Biochemist: The target is chromosome partitioning protein ParB from Alphaproteobacteria, possibly just one domain of it: MANGKATKALASANHPSVEKLETLNFKVPVDFKKAFKGYAVAQGMTMVDLLREGFELSKASRKS

The starting design is an 89-residue minibinder: SPEEDRRLVRKYKRIIQGMIMEAKEAYKRSPDKAVMDLLIRVLKKGKAEMEEPDDAQVLINALNLVKNKTDDQKIKALIRKFIAKLRAA

This is the structural model for those sequences.
């Protein structure tokens, strides 16, 4: 359900290239999905925003 | 039923859109712009992330959290009104 910020990739002509969007599909426990969505919404974020933030934070915490 | 669920989601989205417009109007006179910005974002994202009727409760929970971030009684009253509208739908 990675589509909160990805609603429309189409844009006006003659602008920088627009990123192509793909889906990520996961099966998760119902409780987890509700908590994830609930936290995102409470922060004024989409679930995609939260997913991206979590990914970046995890990378930062795991220095090579 | 799937059809009833889709009808309820559409109903909730219409109700939330009205709340967004009301919150934008209240924003103009609010002394706490930061909380009002958050309220508007929460309403917008709660609408965008609504996939099923149970997501109305997700938004209600988020609205209660926003209510607790302010001592402004006018903002709290607005949020209580929004929660009541969602529960009555």

Where do they meet?

Structural biologist: The site includes a target helix bearing Lys33, Lys34, Lys37, Gly38, Val41, Ala42 and Gln43, the loop from Gly44 to Thr46, and Met47 just beyond. The binder faces it with helices 2 and 3 and their connecting loop. All structures and changes in binding here are computed, with no measurement to confirm them.

Biochemist: Each trial is compared with the parent sequence, meaning the best design so far. What does A62T do?

Structural biologist: Predicted affinity falls sharply. Ala62, on binder helix 3, rests against target Val41 and Ala42, and with threonine the binder cannot be placed reliably. A branched, polar side chain may fit poorly against that nonpolar patch. Alanine stays.

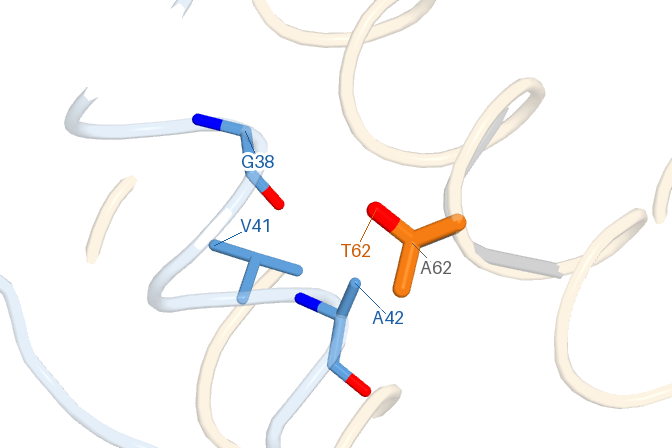
A62T is laid onto the parent's pose near target Gly38, Val41 and Ala42, with the old side chain gray, the new one orange and target residues blue. Dashes in these pictures mark polar contacts in a single prediction; the description keeps to bonds found in a majority of the models.

Biochemist: What about K45M with L65Q?

Structural biologist: Predicted affinity rises, and both mutations enter the parent sequence. On binder helix 2, methionine lies against target Gly44, Met45 and Thr46, as lysine does. On helix 3, glutamine only grazes target Ala42, like leucine. Removing a positive charge near a lysine-rich site could help, but the contacts don't reveal which mutation matters.

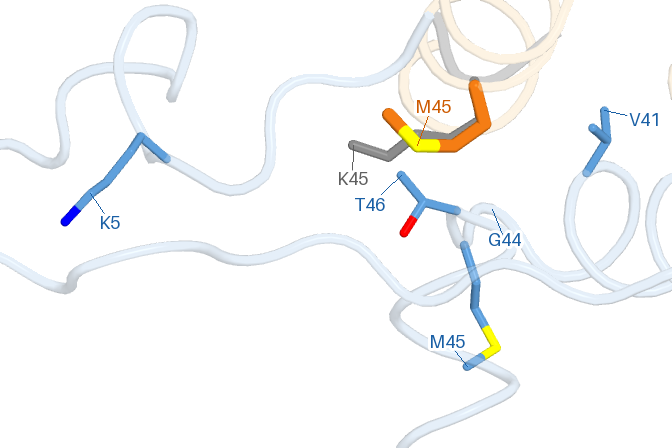
The binder's K45M is shown with target Val41, Gly44, Met45 and Thr46.

Biochemist: How does A62M fare?

Structural biologist: It brings a large predicted loss and is dropped. Alanine's fit against target Val41 and Ala42 gives way to an uncertain binding arrangement. Methionine is nonpolar and flexible, so hydrophobic character alone seems insufficient here, and space may be limited.

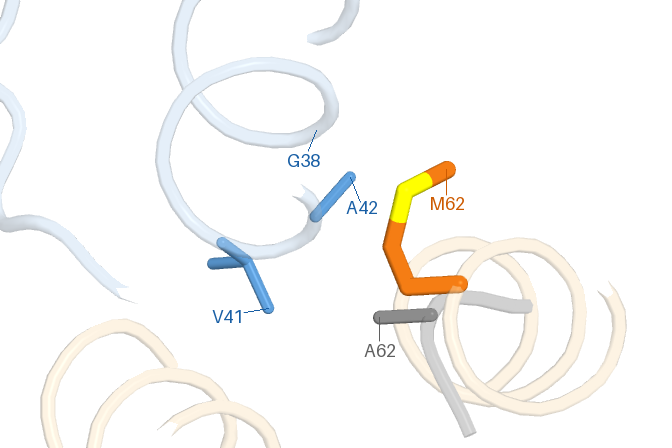
A62M appears beside target Gly38, Val41 and Ala42.

Biochemist: And D55E together with A62I?

Structural biologist: Predicted affinity is lower, so neither is kept. On binder helix 3, Asp55 forms salt bridges with target Lys34 and Lys37, whereas glutamate retains only the bridge to Lys37. Isoleucine still meets target Val41 and Ala42, but binder Val58 loses target Val41, and binder Glu49 loses target Thr46. The larger residues may nudge the helices away, though their effects can't be separated.

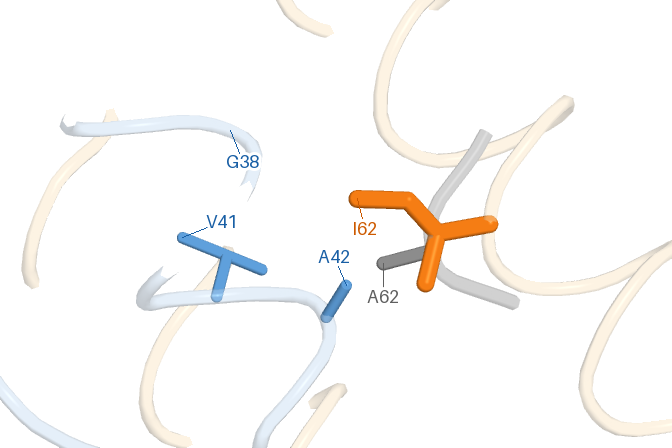
A62I is drawn with target Gly38, Val41 and Ala42.

Biochemist: What happens with P31D?

Structural biologist: Predicted affinity is about the same. Neither proline nor aspartate in this binder loop makes lasting contact with the target, which probably explains the indifference. The parent sequence keeps proline.

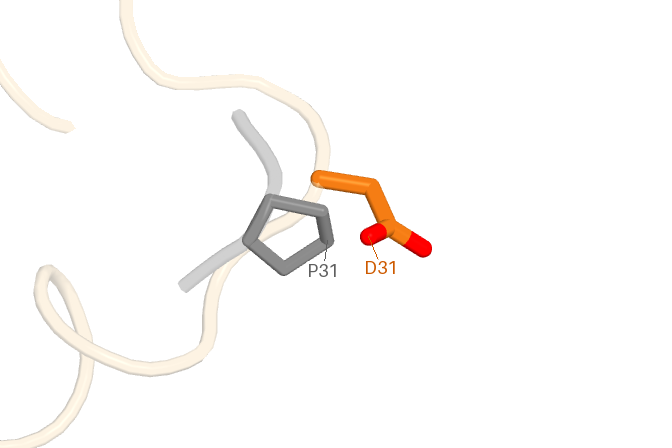
P31D is shown with no target residue close enough to draw.

Biochemist: What does D55N do?

Structural biologist: The predicted effect is strongly negative. Binder Asp55 pairs with target Lys34 and Lys37, while the asparagine variant has no dependable placement. Asparagine preserves the size but removes the charge, suggesting that attraction to those lysines matters. Aspartate stays.

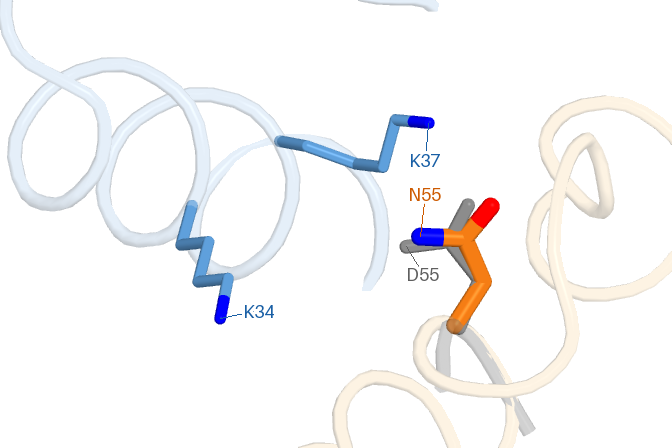
D55N appears with target Lys34 and Lys37.

Biochemist: How about L38K with V58I?

Structural biologist: The pair is predicted to be tolerated, with no clear gain, and isn't carried forward. On binder helix 2, Leu38 skims target Ala42 and Gln43, while lysine settles against Gln43. On helix 3, isoleucine covers target Lys37 and Val41 just as valine does, as one might expect of such similar side chains.

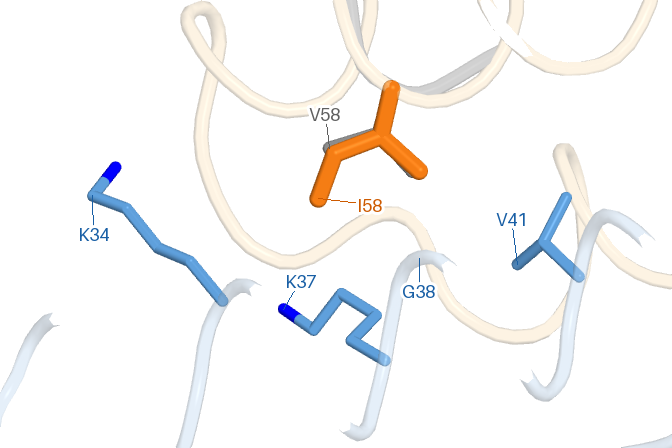
V58I is shown with target Lys34, Lys37, Gly38 and Val41.

Biochemist: What comes of G46I plus E49D?

Structural biologist: Predicted affinity falls steeply, and both are discarded. On binder helix 2, Glu49 lies against target Lys37, Val41, Thr46 and Met47. It also hydrogen-bonds to the Met47 backbone and, through its own backbone, to Lys37. Binder Gly46 just brushes target Val41. The variant's position is unresolved. Aspartate may be too short to reach Met47, isoleucine may crowd Val41, or both.

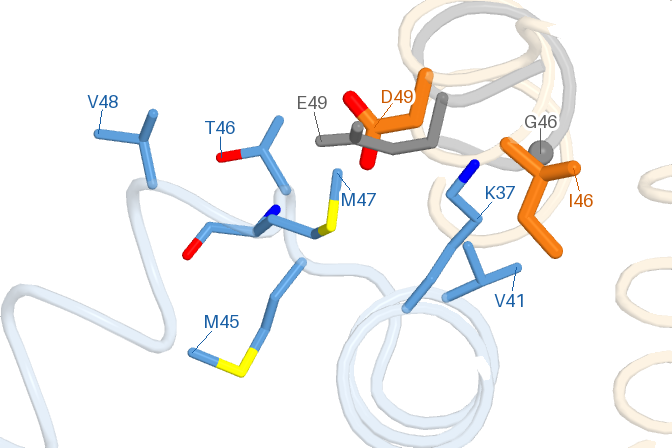
E49D and G46I are laid onto the parent's pose near target Lys37, Val41, Thr46 and Met47.

Biochemist: And D55Q?

Structural biologist: It is predicted to be severely damaging, so aspartate remains. Glutamine cannot reproduce the salt bridges to target Lys34 and Lys37, and no convincing complex emerges. Both neutral amides behave this way, while the glutamate-containing variant stays docked, which points to a need for negative charge.

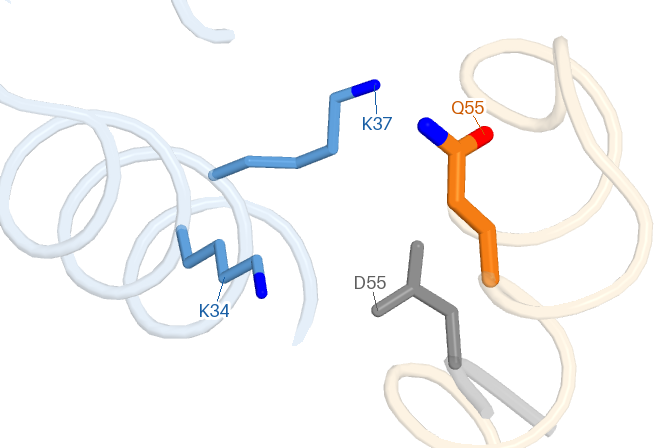
D55Q is drawn beside target Lys34 and Lys37.

Biochemist: What about V42L with E51D?

Structural biologist: The predicted effect is negative, and neither is retained. Val42 on binder helix 2 touches target Ala42, and Glu51 in the binder's loop bridges to target Lys33 and Lys37. The variant's contacts are too uncertain to read. Leucine might be too bulky, or aspartate might hold its charge too far from the lysines.

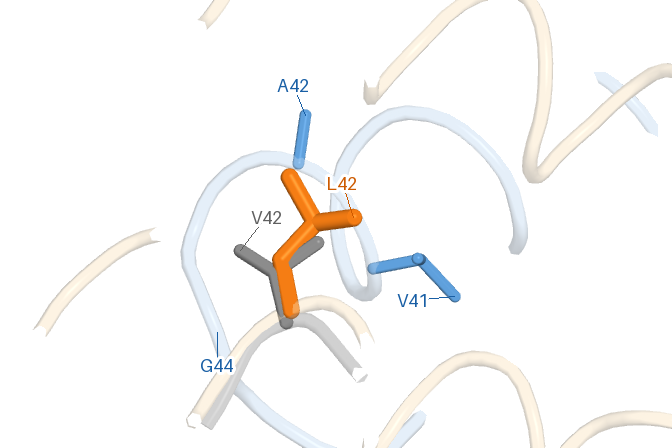
The binder's V42L appears with target Val41, Ala42 and Gly44.

Biochemist: How does Q65E fare?

Structural biologist: Predicted affinity hardly moves. Binder Gln65 has only glancing contact with target Ala42, and glutamate is similarly marginal against Ala42 and Gln43. This position seems too peripheral for the charge to matter. Glutamine stays.

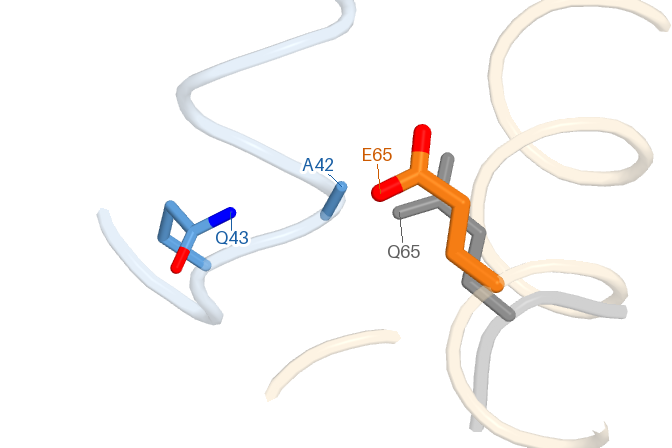
Q65E is shown near target Ala42 and Gln43.

Biochemist: What happens with L38Y and V58I?

Structural biologist: There is a predicted gain, and both join the parent sequence. Where leucine makes only slight contact, binder Tyr38 hydrogen-bonds to the backbone of target Ala42. Binder Ile58 keeps valine's contacts with target Lys37 and Val41. This variant differs from the L38K and V58I pair only at position 38, so tyrosine is the likelier contributor, although it isn't tested without isoleucine.

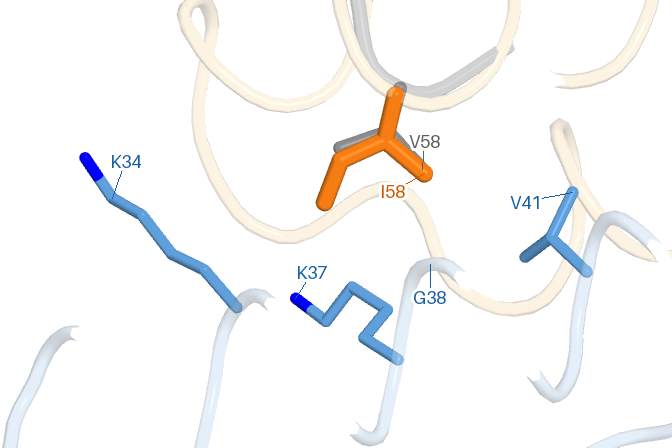
V58I is drawn among target Lys34, Lys37, Gly38 and Val41.

Biochemist: What does E49K do?

Structural biologist: Predicted affinity falls, so glutamate is kept. Lysine still lies against target Lys37, Val41 and Met47, but the hydrogen bonds and the Thr46 contact disappear. Binder Glu51 also loses its bridge to target Lys33. New packing, of binder Tyr38 on target Gln43 and binder Met45 on target Val41, doesn't compensate. Lysine apparently mimics glutamate's carbon chain, but it cannot accept a backbone hydrogen bond and brings positive charge toward the target's lysines.

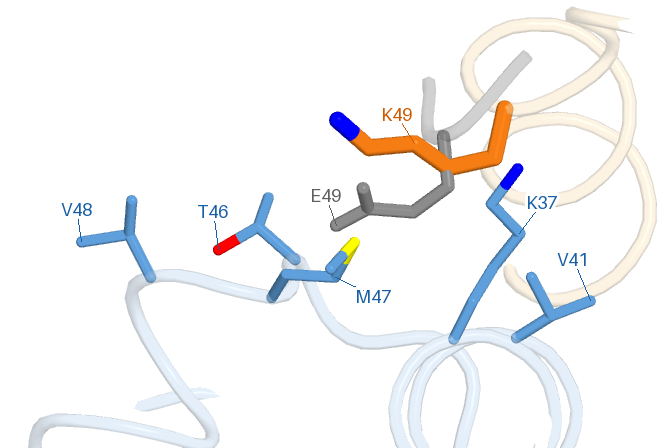
E49K appears with target Lys37, Val41, Thr46 and Met47.

Biochemist: And E49K combined with E51L?

Structural biologist: Predicted affinity is far lower, and the pair is rejected. The binder gives up both the glutamate that hydrogen-bonds to target Met47 and the one that pairs with target Lys33 and Lys37, and its docking becomes unreliable. Since the predicted loss exceeds that of E49K alone, Glu51 probably contributes, at least in this background.

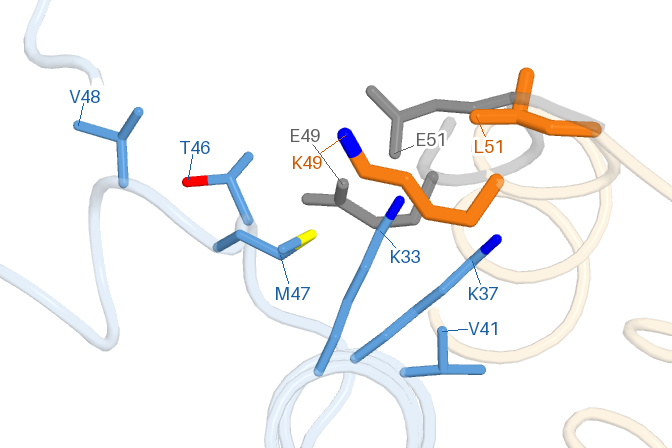
E49K and E51L are shown with target Lys33, Lys37, Val41 and Met47.

Biochemist: How about I58L?

Structural biologist: The predicted effect is roughly neutral. Isoleucine contacts target Lys37 and Val41, while leucine contacts Lys37 and Gly38. The target helix seems to accept either nonpolar shape. The parent sequence retains isoleucine.

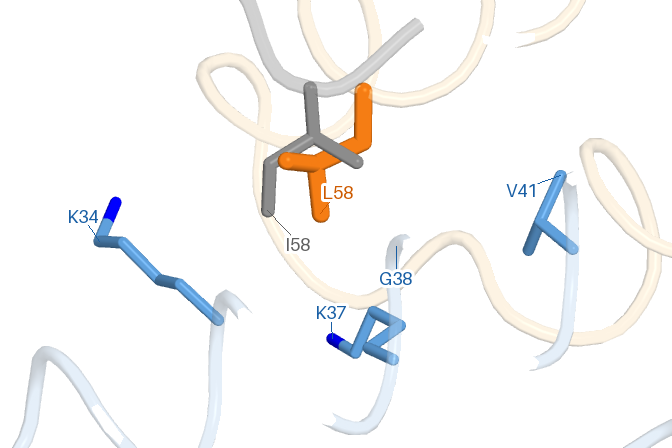
I58L is drawn beside target Lys34, Lys37, Gly38 and Val41.

Biochemist: What comes of M45A in the binder?

Structural biologist: Predicted affinity rises greatly, and alanine enters the parent sequence. The binder's methionine lies along target Gly44, Met45 and Thr46. Alanine keeps Gly44 and Met45, gives up Thr46 and picks up Val41. Its small side chain may let helix 2 sit closer to the target, and its preference for helices could also help.

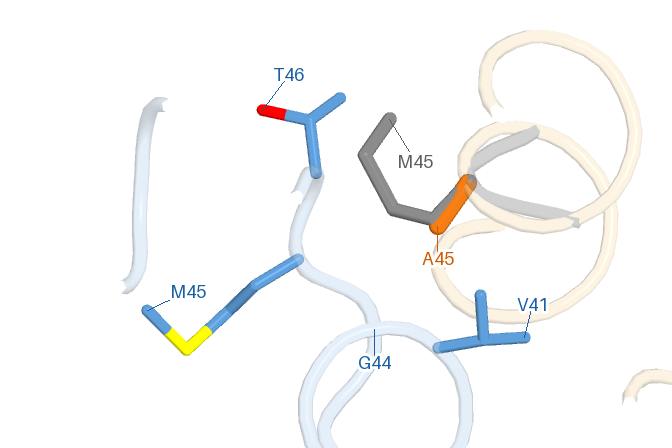
M45A is shown with the old binder laid onto the new pose, near target Val41, Gly44, Met45 and Thr46.

Biochemist: What about E51W with I58E?

Structural biologist: That is a large predicted loss, with no trustworthy bound arrangement, and neither is adopted. Tryptophan cannot make the binder loop's salt bridges to target Lys33 and Lys37. Glutamate puts a charge where isoleucine covers target Lys37, Gly38 and Val41. Either change could be responsible.

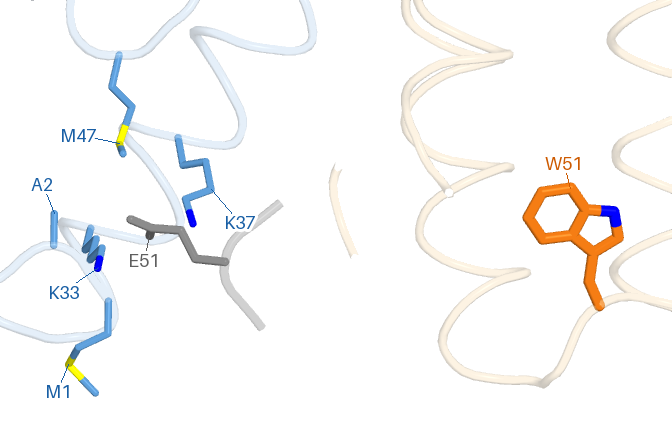
E51W is laid onto the parent's pose near target Lys33, Lys37 and Met47.

Biochemist: How do D32N and A84N fare together?

Structural biologist: Predicted affinity is essentially unchanged, and the parent sequence stands. Binder position 32 is in a loop and position 84 is on helix 4. Neither engages the target consistently, before or after mutation.

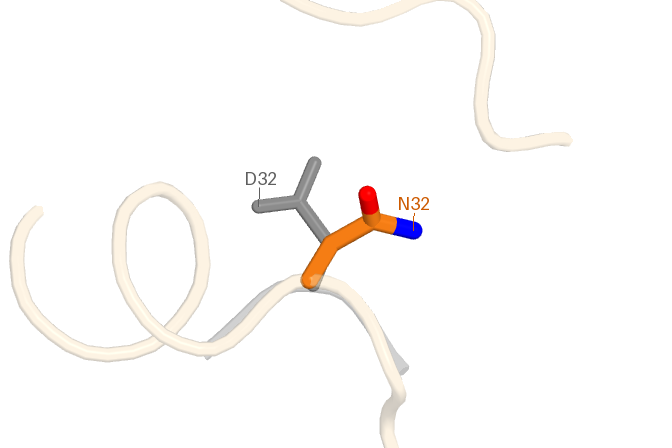
D32N appears with no target residue near enough to draw.

Biochemist: What does I58K do?

Structural biologist: It is predicted to be damaging, so isoleucine stays. Lysine keeps target Lys37 and Gly38 but trades Val41 for Lys34, and binder Ala45 also loses target Val41. Poorer coverage of that valine and a positive charge among the target's lysines are both plausible causes.

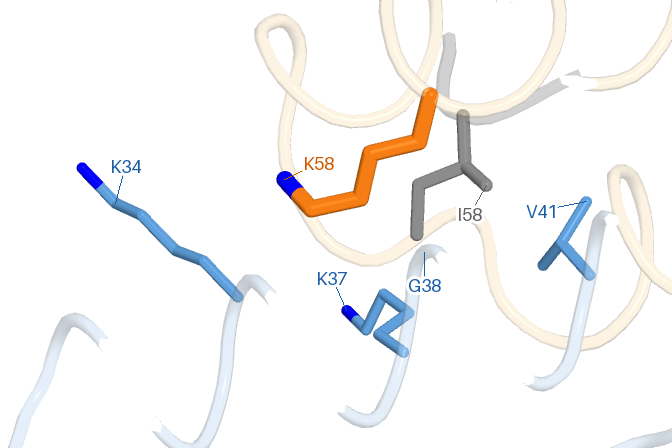
I58K is shown with target Lys34, Lys37, Gly38 and Val41.

Biochemist: Which design comes out best overall?

Structural biologist: The one carrying L38Y, K45A, V58I and L65Q, whose predicted affinity is far higher than the starting design's and whose interface is modelled with confidence: SPEEDRRLVRKYKRIIQGMIMEAKEAYKRSPDKAVMDYLIRVLKAGKAEMEEPDDAQILINALNQVKNKTDDQKIKALIRKFIAKLRAA

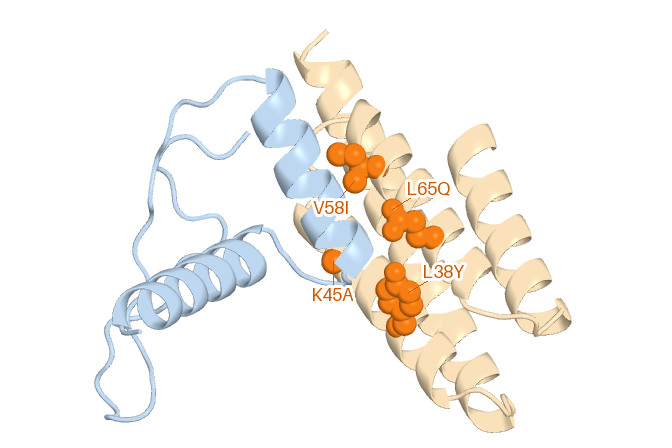
The final complex has the target in pale blue and the binder in pale orange, with side chains that differ from the start as orange spheres.

Biochemist: So what does this target want from a binder?

Structural biologist: The predictions favor acidic residues facing its lysines. Binder Glu51 pairs with target Lys33 and Lys37, binder Asp55 also pairs with Lys37, and binder Glu49 combines packing with a hydrogen bond to the target's Met47 backbone.

Around target Val41, they favor a close, nonpolar fit, with alanine at binder positions 45 and 62 and an aliphatic residue such as isoleucine or leucine at 58. At the edge, binder Arg41 rests on target Gly44, though no trial varies it, and tyrosine at 38 offers a hydrogen bond to the target's Ala42 backbone. Binder positions 31, 32, 65 and 84 appear tolerant of the changes tried.

The predictions argue against neutral amides at binder position 55, lysine at 49 or 58, and long side chains at 45. They also disfavor enlarging Ala62, although the predicted loss doesn't simply follow size. Replacing binder Val42, Gly46 or Glu51 looks risky too, but that evidence comes only from paired mutations.